Q: The target is an ATP-dependent zinc protease from Nevskiaceae.

Target sequence: MVLPALGWREWVSLPGLGIRQIKAKVDTGARTSAIHAVRIERPSPKRVRFAVRPLQKSTEEIWCEAELIDERWVSDSGGHRELRPVIHTPLILGPHRWQIEVTLTARDNMLFRMLLGRTALEDRYVVDPAASFLMGKRK

Starting minibinder sequence: GIYNEYGEEVYSDEELADMLAELYGFMRQYGVPAEEAEEFLSKYEGKKDLTEDEYEEVRDMAEDIMHAYERAQ

This is the structural model for those sequences.
């Protein structure tokens, strides 16, 4: 069976976080997916609470809470290291739903608020670098 | 400014200008030449009114431009 194709950017949903739609860049250079969190809090040792602004046209913040699975040092292409909380959460992309591992980043200069890394995509999709939104348009 | 489907202004002229300036900054970070970025954005500067969908299209087009330069590196 041939794997379906993604464009280099796609609309996804994160139903466990209450995010109906967020534009994600496919980032095959990254192992683990990332979400930009405008605020990150630790209400307890095993919980993380964070705010996401999933749409550029809105100043509304969506507050999410999840179990802290891990903390991981992550280096960006600029050489900066960041200790990131790690969570697991369901992802909806087109007709498919599965659990992904996601780091939370506090970087404030991200063009895309979500990046899909290799662990979310491998054995599920191929990527067409010249295509966009193959799994559906913004709703 | 930016208007929703009900005709309500959700971002002022000043906020739209700030959003376009931020987009210019991203275009320059991705290696888009200043002349090309300025030419693209000039169509939306000033007291231009956009719907939310139109702004999203502007952002999508800018992302395509940036992606082309990113791929060429």

A: Every structure and every effect on binding described here comes from computation, not experiment.

Q: Tell me if the binder edit D60E compromises binding.

A: Yes, predicted binding is severely compromised. D60, on helix 3, forms salt bridges with target R9 and K23, makes a backbone hydrogen bond with R9 and rests against F133. With glutamate, the binder has no reliable placement. The charge is unchanged, so the extra methylene probably spoils a close fit.

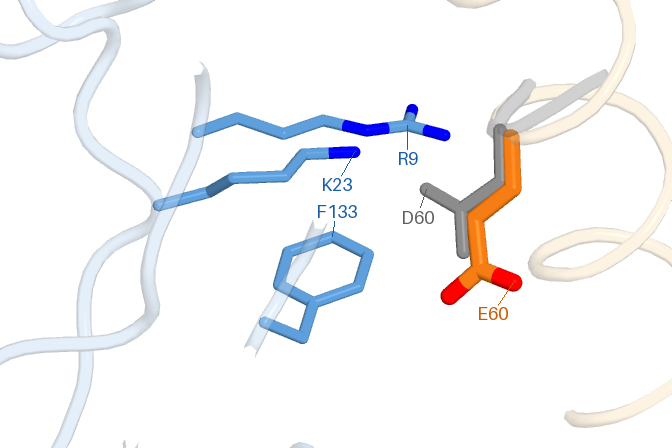
D60E laid onto the earlier pose, with the old side chain gray, the new one orange and target R9, K23 and F133 blue. The close-ups each come from a single predicted structure, whose polar contacts are dashed; the text counts only contacts that most of the models share.

Q: Should the variant with M19K, E52L, R59L and A68D be considered a downgrade from the running best?

A: No, it is a predicted upgrade, and all four edits carry forward. On helix 3, R59 hydrogen-bonds to the backbone of target L111 but sits near the positive target K23. Leucine gives up that bond and still lies against target Q56, plausibly relieving repulsion. L52 keeps the contact with target K57, while K19 and D68 have no lasting partners. No single edit can take the credit.

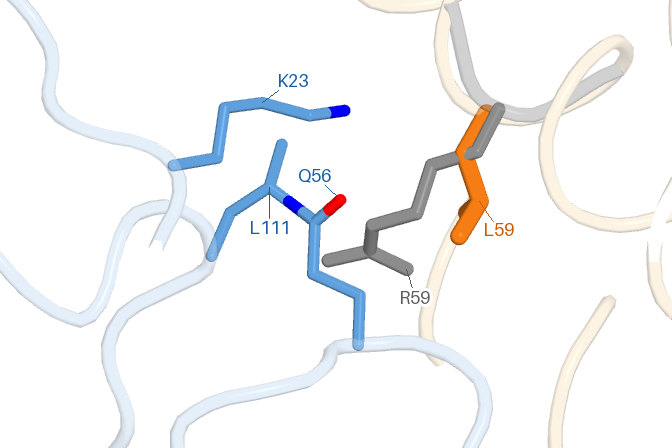
R59L beside target K23, Q56 and L111.

Q: Does R71M compromise binding relative to the running best?

A: Yes, it is predicted to compromise it badly. R71, late in helix 3, hydrogen-bonds to the backbone of target P129. A methionine side chain cannot donate that bond and only grazes target K25. The binder shifts, and its Y11 loses hydrogen bonds to target K57 and T59, so arginine may help set the pose.

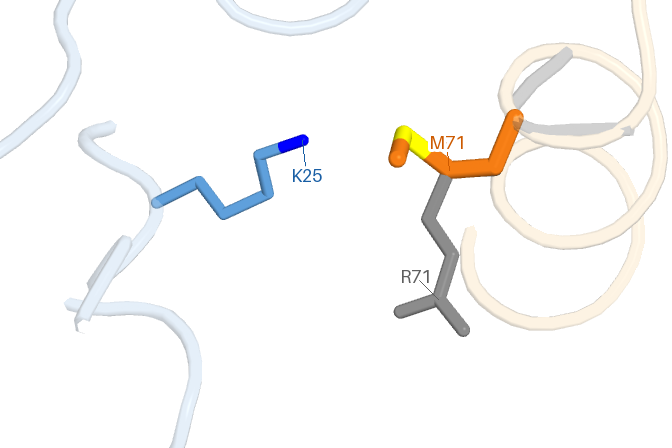
R71M near target K25, with the old binder laid onto the new pose.

Q: Does the binder bind the target better with Y11F, E22N, F26I and Y30Q?

A: No, modelled binding is far worse. Without its hydroxyl, loop residue 11 loses hydrogen bonds to the backbone of target K57 and T59. On helix 1, N22 drops the bond to target N109, and I26 reaches only target L111, where phenylalanine also covers N109 and M110. Residue 30 makes little contact either way. The losses probably add up, though their shares are unknown.

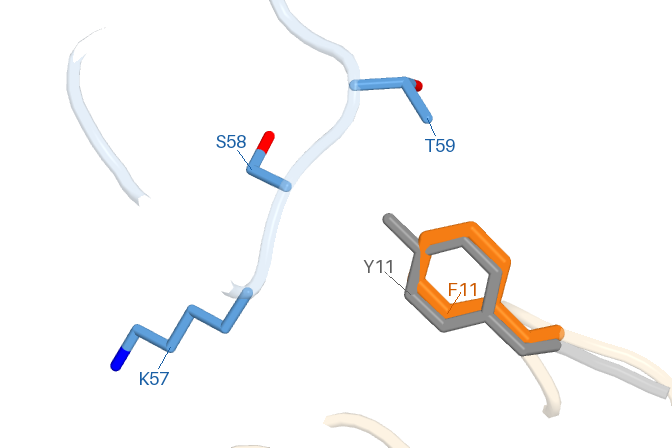
Y11F beside target K57, S58 and T59.

Q: Claim: the variant with E56V, D60Q, M66D and H67M is a better binder than the running best. Agree or disagree?

A: Disagree; it is expected to bind far worse, and no dependable complex emerges. These helix 3 edits remove the charges pairing E56 with target K57 and R138, and D60 with target R9 and K23. They also put an acid where M66 meets the hydrophobic target L111, and replace the histidine touching target W8 and P129. Any of these could hurt.

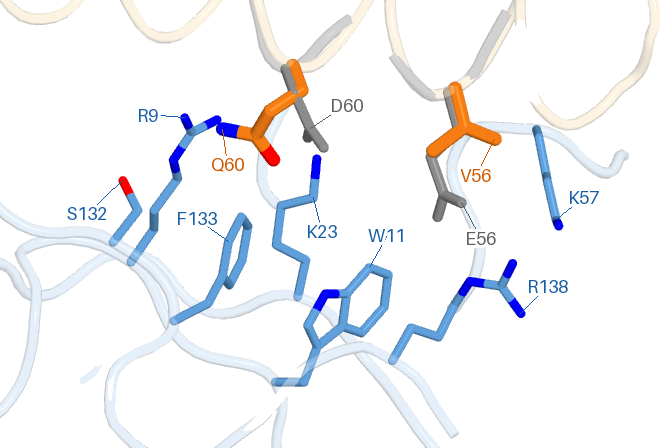
D60Q and E56V laid onto the earlier pose, among target residues including R9, K23, K57 and R138.

Q: If G1R were the only difference from the running best, would binding remain the same?

A: No, predicted binding would increase, so G1R is kept. Neither residue at the binder's N-terminus holds a steady contact with the target. Elsewhere, binder K19 gains a hydrogen bond to the backbone of target Q56, and binder Y30 and E56 settle against target L111 and W11, respectively, while binder Y11 lets go of target T59. The benefit may be indirect.

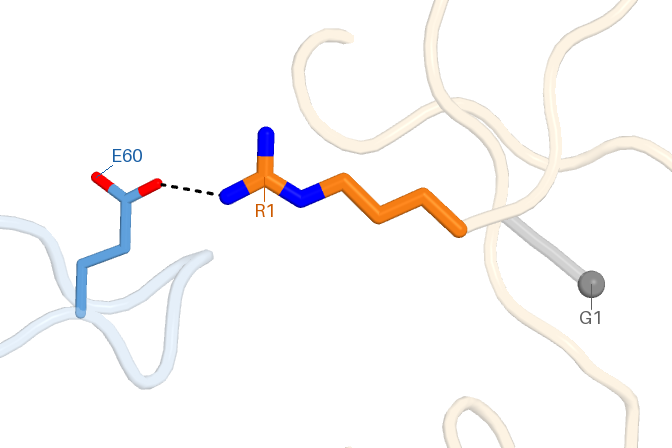
G1R and target E60, with the old binder laid onto the new pose.

Q: Tell me if E5K compromises binding.

A: It doesn't; it strengthens predicted binding and joins the running best. This loop position swaps a negative charge for a positive one, but neither side chain consistently reaches the target. The contacts don't explain the gain.

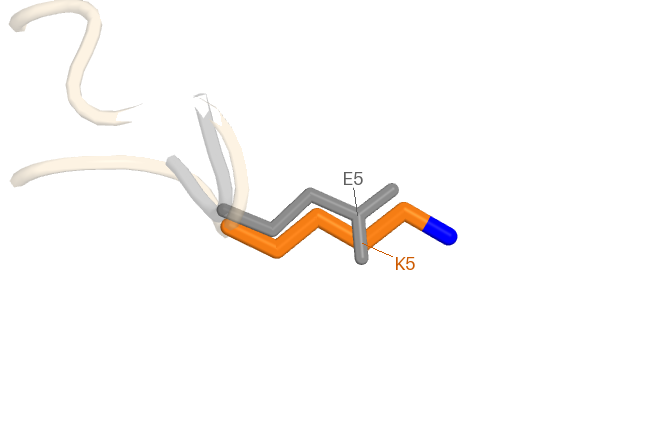
E5K, with no target residue close enough to draw.

Q: Should the L59D variant be considered a downgrade from the running best?

A: Yes, a steep predicted downgrade. Aspartate trades leucine's packing against target Q56 for a salt bridge with target K57. The pose moves, and binder Y11 and K19 lose their bonds to the target backbone. Taken with the earlier arginine, this suggests that position 59 suits a nonpolar side chain better than either charge.

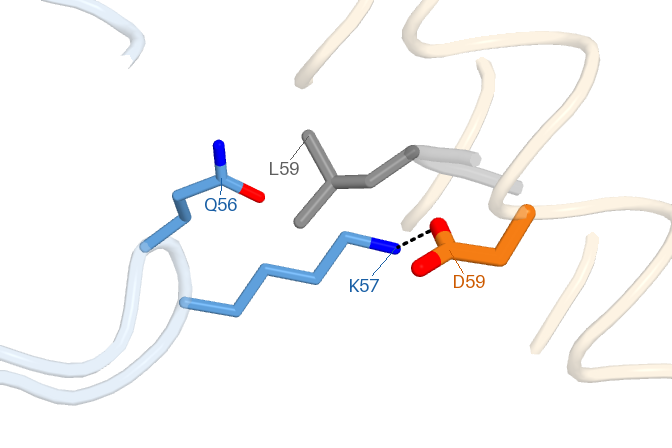
L59D beside target Q56 and K57.

Q: Do L52W, E63A, H67M and E70S compromise binding relative to the running best?

A: Yes, computed binding falls sharply, with no trustworthy pose. In the running best, E63 pairs with target R9 and K23, hydrogen-bonds to Q56 and nestles against W8 and F112, which alanine could hardly reproduce. Serine removes the charge facing target K25, methionine replaces the ring against target W8, and tryptophan adds bulk beside target K57. Losing E63 looks costly, but this variant doesn't isolate it.

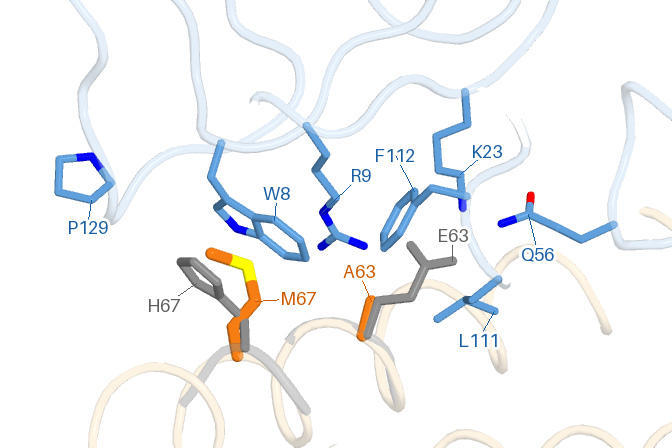
E63A and H67M laid onto the earlier pose, among target residues including W8, R9, K23 and P129.

Q: Does the binder bind the target better with Y30M, D60Q, H67V and R71Y?

A: No, it is predicted to bind far worse and finds no convincing position. Y30's ring against target L111 is gone, as is H67's against target W8, and R71 is again replaced. Neutral glutamine cannot make D60's salt bridges to target R9 and K23. Positions 60 and 71 are each sensitive alone, so several edits may contribute.

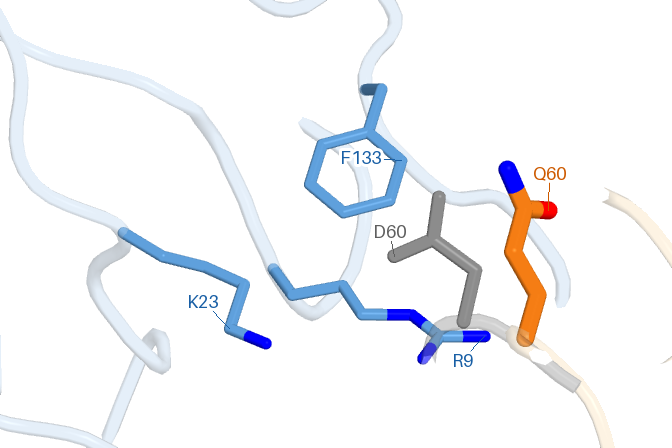
D60Q beside target R9, K23 and F133.

Q: Claim: the D53E variant is a better binder than the running best. Agree or disagree?

A: Disagree; it's about equal in the predictions, so D53 stays. Either acid at this helix 3 position forms salt bridges with target K57 and R138. Those long, flexible side chains sit in loops and can presumably accommodate the extra length.

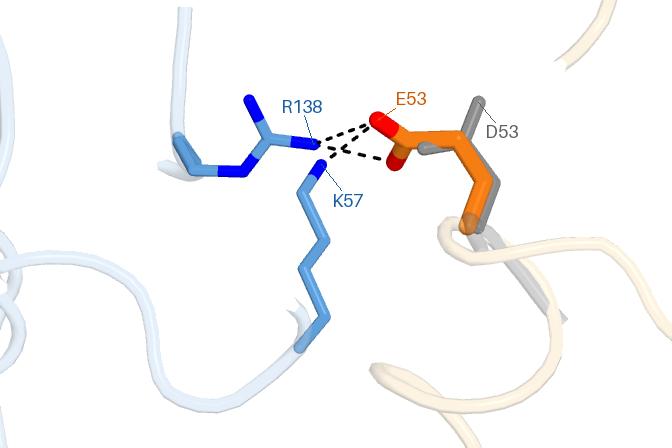
D53E with target K57 and R138.

Q: If R71E were the only difference from the running best, would binding remain the same?

A: No, modelled binding would decrease greatly, leaving no well-defined complex. In the running best, R71 only brushes target P129 and A130, so its contacts don't account for so large a loss. Methionine also fares badly, which suggests that losing arginine matters, beyond any cost of adding an acid.

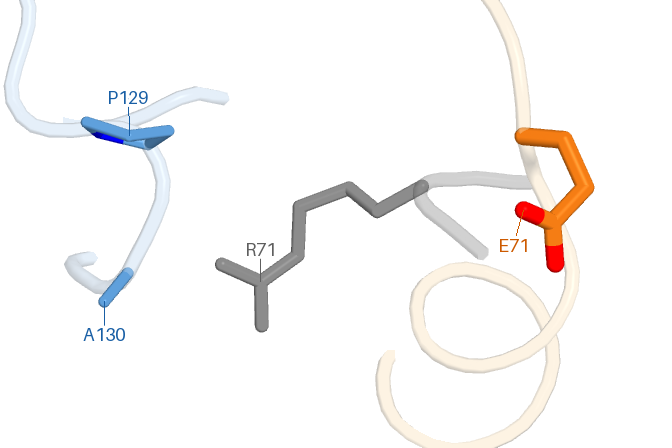
R71E laid onto the earlier pose, near target P129 and A130.

Q: Tell me if D64E compromises binding.

A: No, predicted binding is intact, though no better, and D64 stays. Glutamate keeps this helix 3 position's salt bridge to target R9 and adds a hydrogen bond to target S132, while binder E56 gains a bridge to target K57. Extra polar contacts may do little more than repay the cost of displacing water.

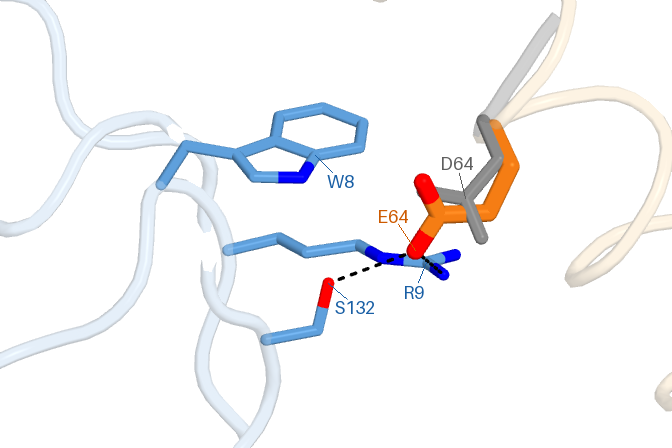
D64E beside target W8, R9 and S132.

Q: Would the Y55R variant count as a downgrade from the running best?

A: Yes, a large predicted downgrade, with the binder's placement left uncertain. Y55, on helix 3, lies against target K57. An aromatic ring suits lysine's hydrocarbon stem, whereas arginine brings a like charge that probably repels it.

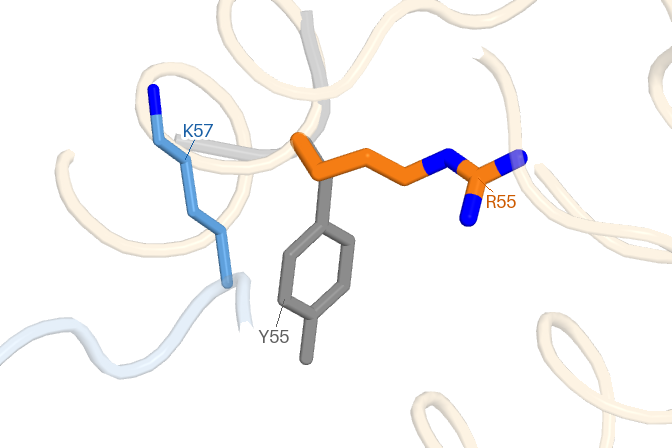
Y55R laid onto the earlier pose, beside target K57.

Q: Does Y55W compromise binding relative to the running best?

A: No, it is predicted to match it, and Y55 is retained. Tryptophan only skims target K57, yet that looser contact carries no evident cost. Being aromatic and uncharged may matter more here than exact packing.

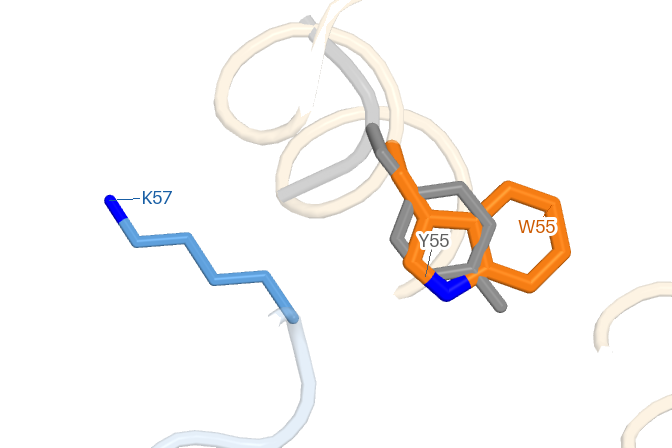
Y55W beside target K57.

Q: Does the binder bind the target better with K5E, K19M, L52E and L59R?

A: No, computed binding is far worse with these four starting residues restored. E52 gains a salt bridge to target R138, and R59 hydrogen-bonds to target Q56 and the L111 backbone. However, residue 19 loses its bond to the target Q56 backbone, and binder Y11, D53 and Y55 all lose interactions with target K57. E5 still has no partner. A looser hold on that target loop may contribute, but the edits cannot be separated.

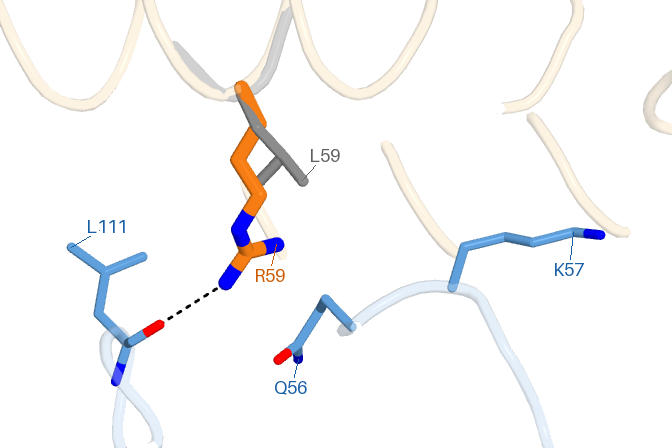
L59R beside target Q56, K57 and L111.

Q: Which design is best overall?

A: The one carrying G1R, E5K, M19K, E52L, R59L and A68D. It is predicted to bind far better than the start, with a confidently modelled interface.

Final sequence: RIYNKYGEEVYSDEELADKLAELYGFMRQYGVPAEEAEEFLSKYEGKKDLTLDEYEEVLDMAEDIMHDYERAQ

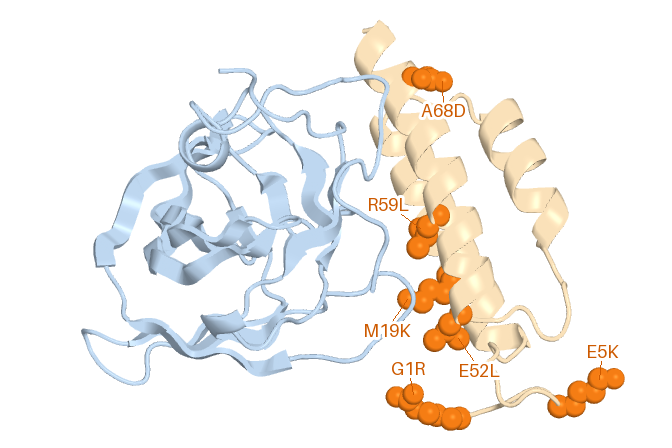
The whole final complex, with the target pale blue, the binder pale orange and side chains that differ from the start as orange spheres.

Q: What does this target want from a binder?

A: The predictions favor an acidic face on helix 3 against the target's basic residues. Binder D53 and E56 meet target K57 and R138, binder D60 and E63 meet R9 and K23, binder D64 meets R9, and binder E70 meets K25. Position 60 favors the short aspartate, while 53 and 64 accept either acid.

Beside those acids, they favor uncharged packing against target Q56 and K57: leucine at binder 59, an aromatic at 55 and, less certainly, leucine at 52. Binder Y11 and K19 hydrogen-bond to that loop's backbone, binder F26, Y30 and M66 cover target L111, and binder H67 meets target W8 and P129, though the evidence for these comes only from grouped edits. Arginine at binder 1 and 71 and lysine at 5 are also favored, despite little direct contact.

The predictions argue against lengthening D60, placing a charge at 59 or arginine at 55, replacing R71, or stripping several interface contacts at once. A new salt bridge or hydrogen bond is not enough by itself to improve predicted binding.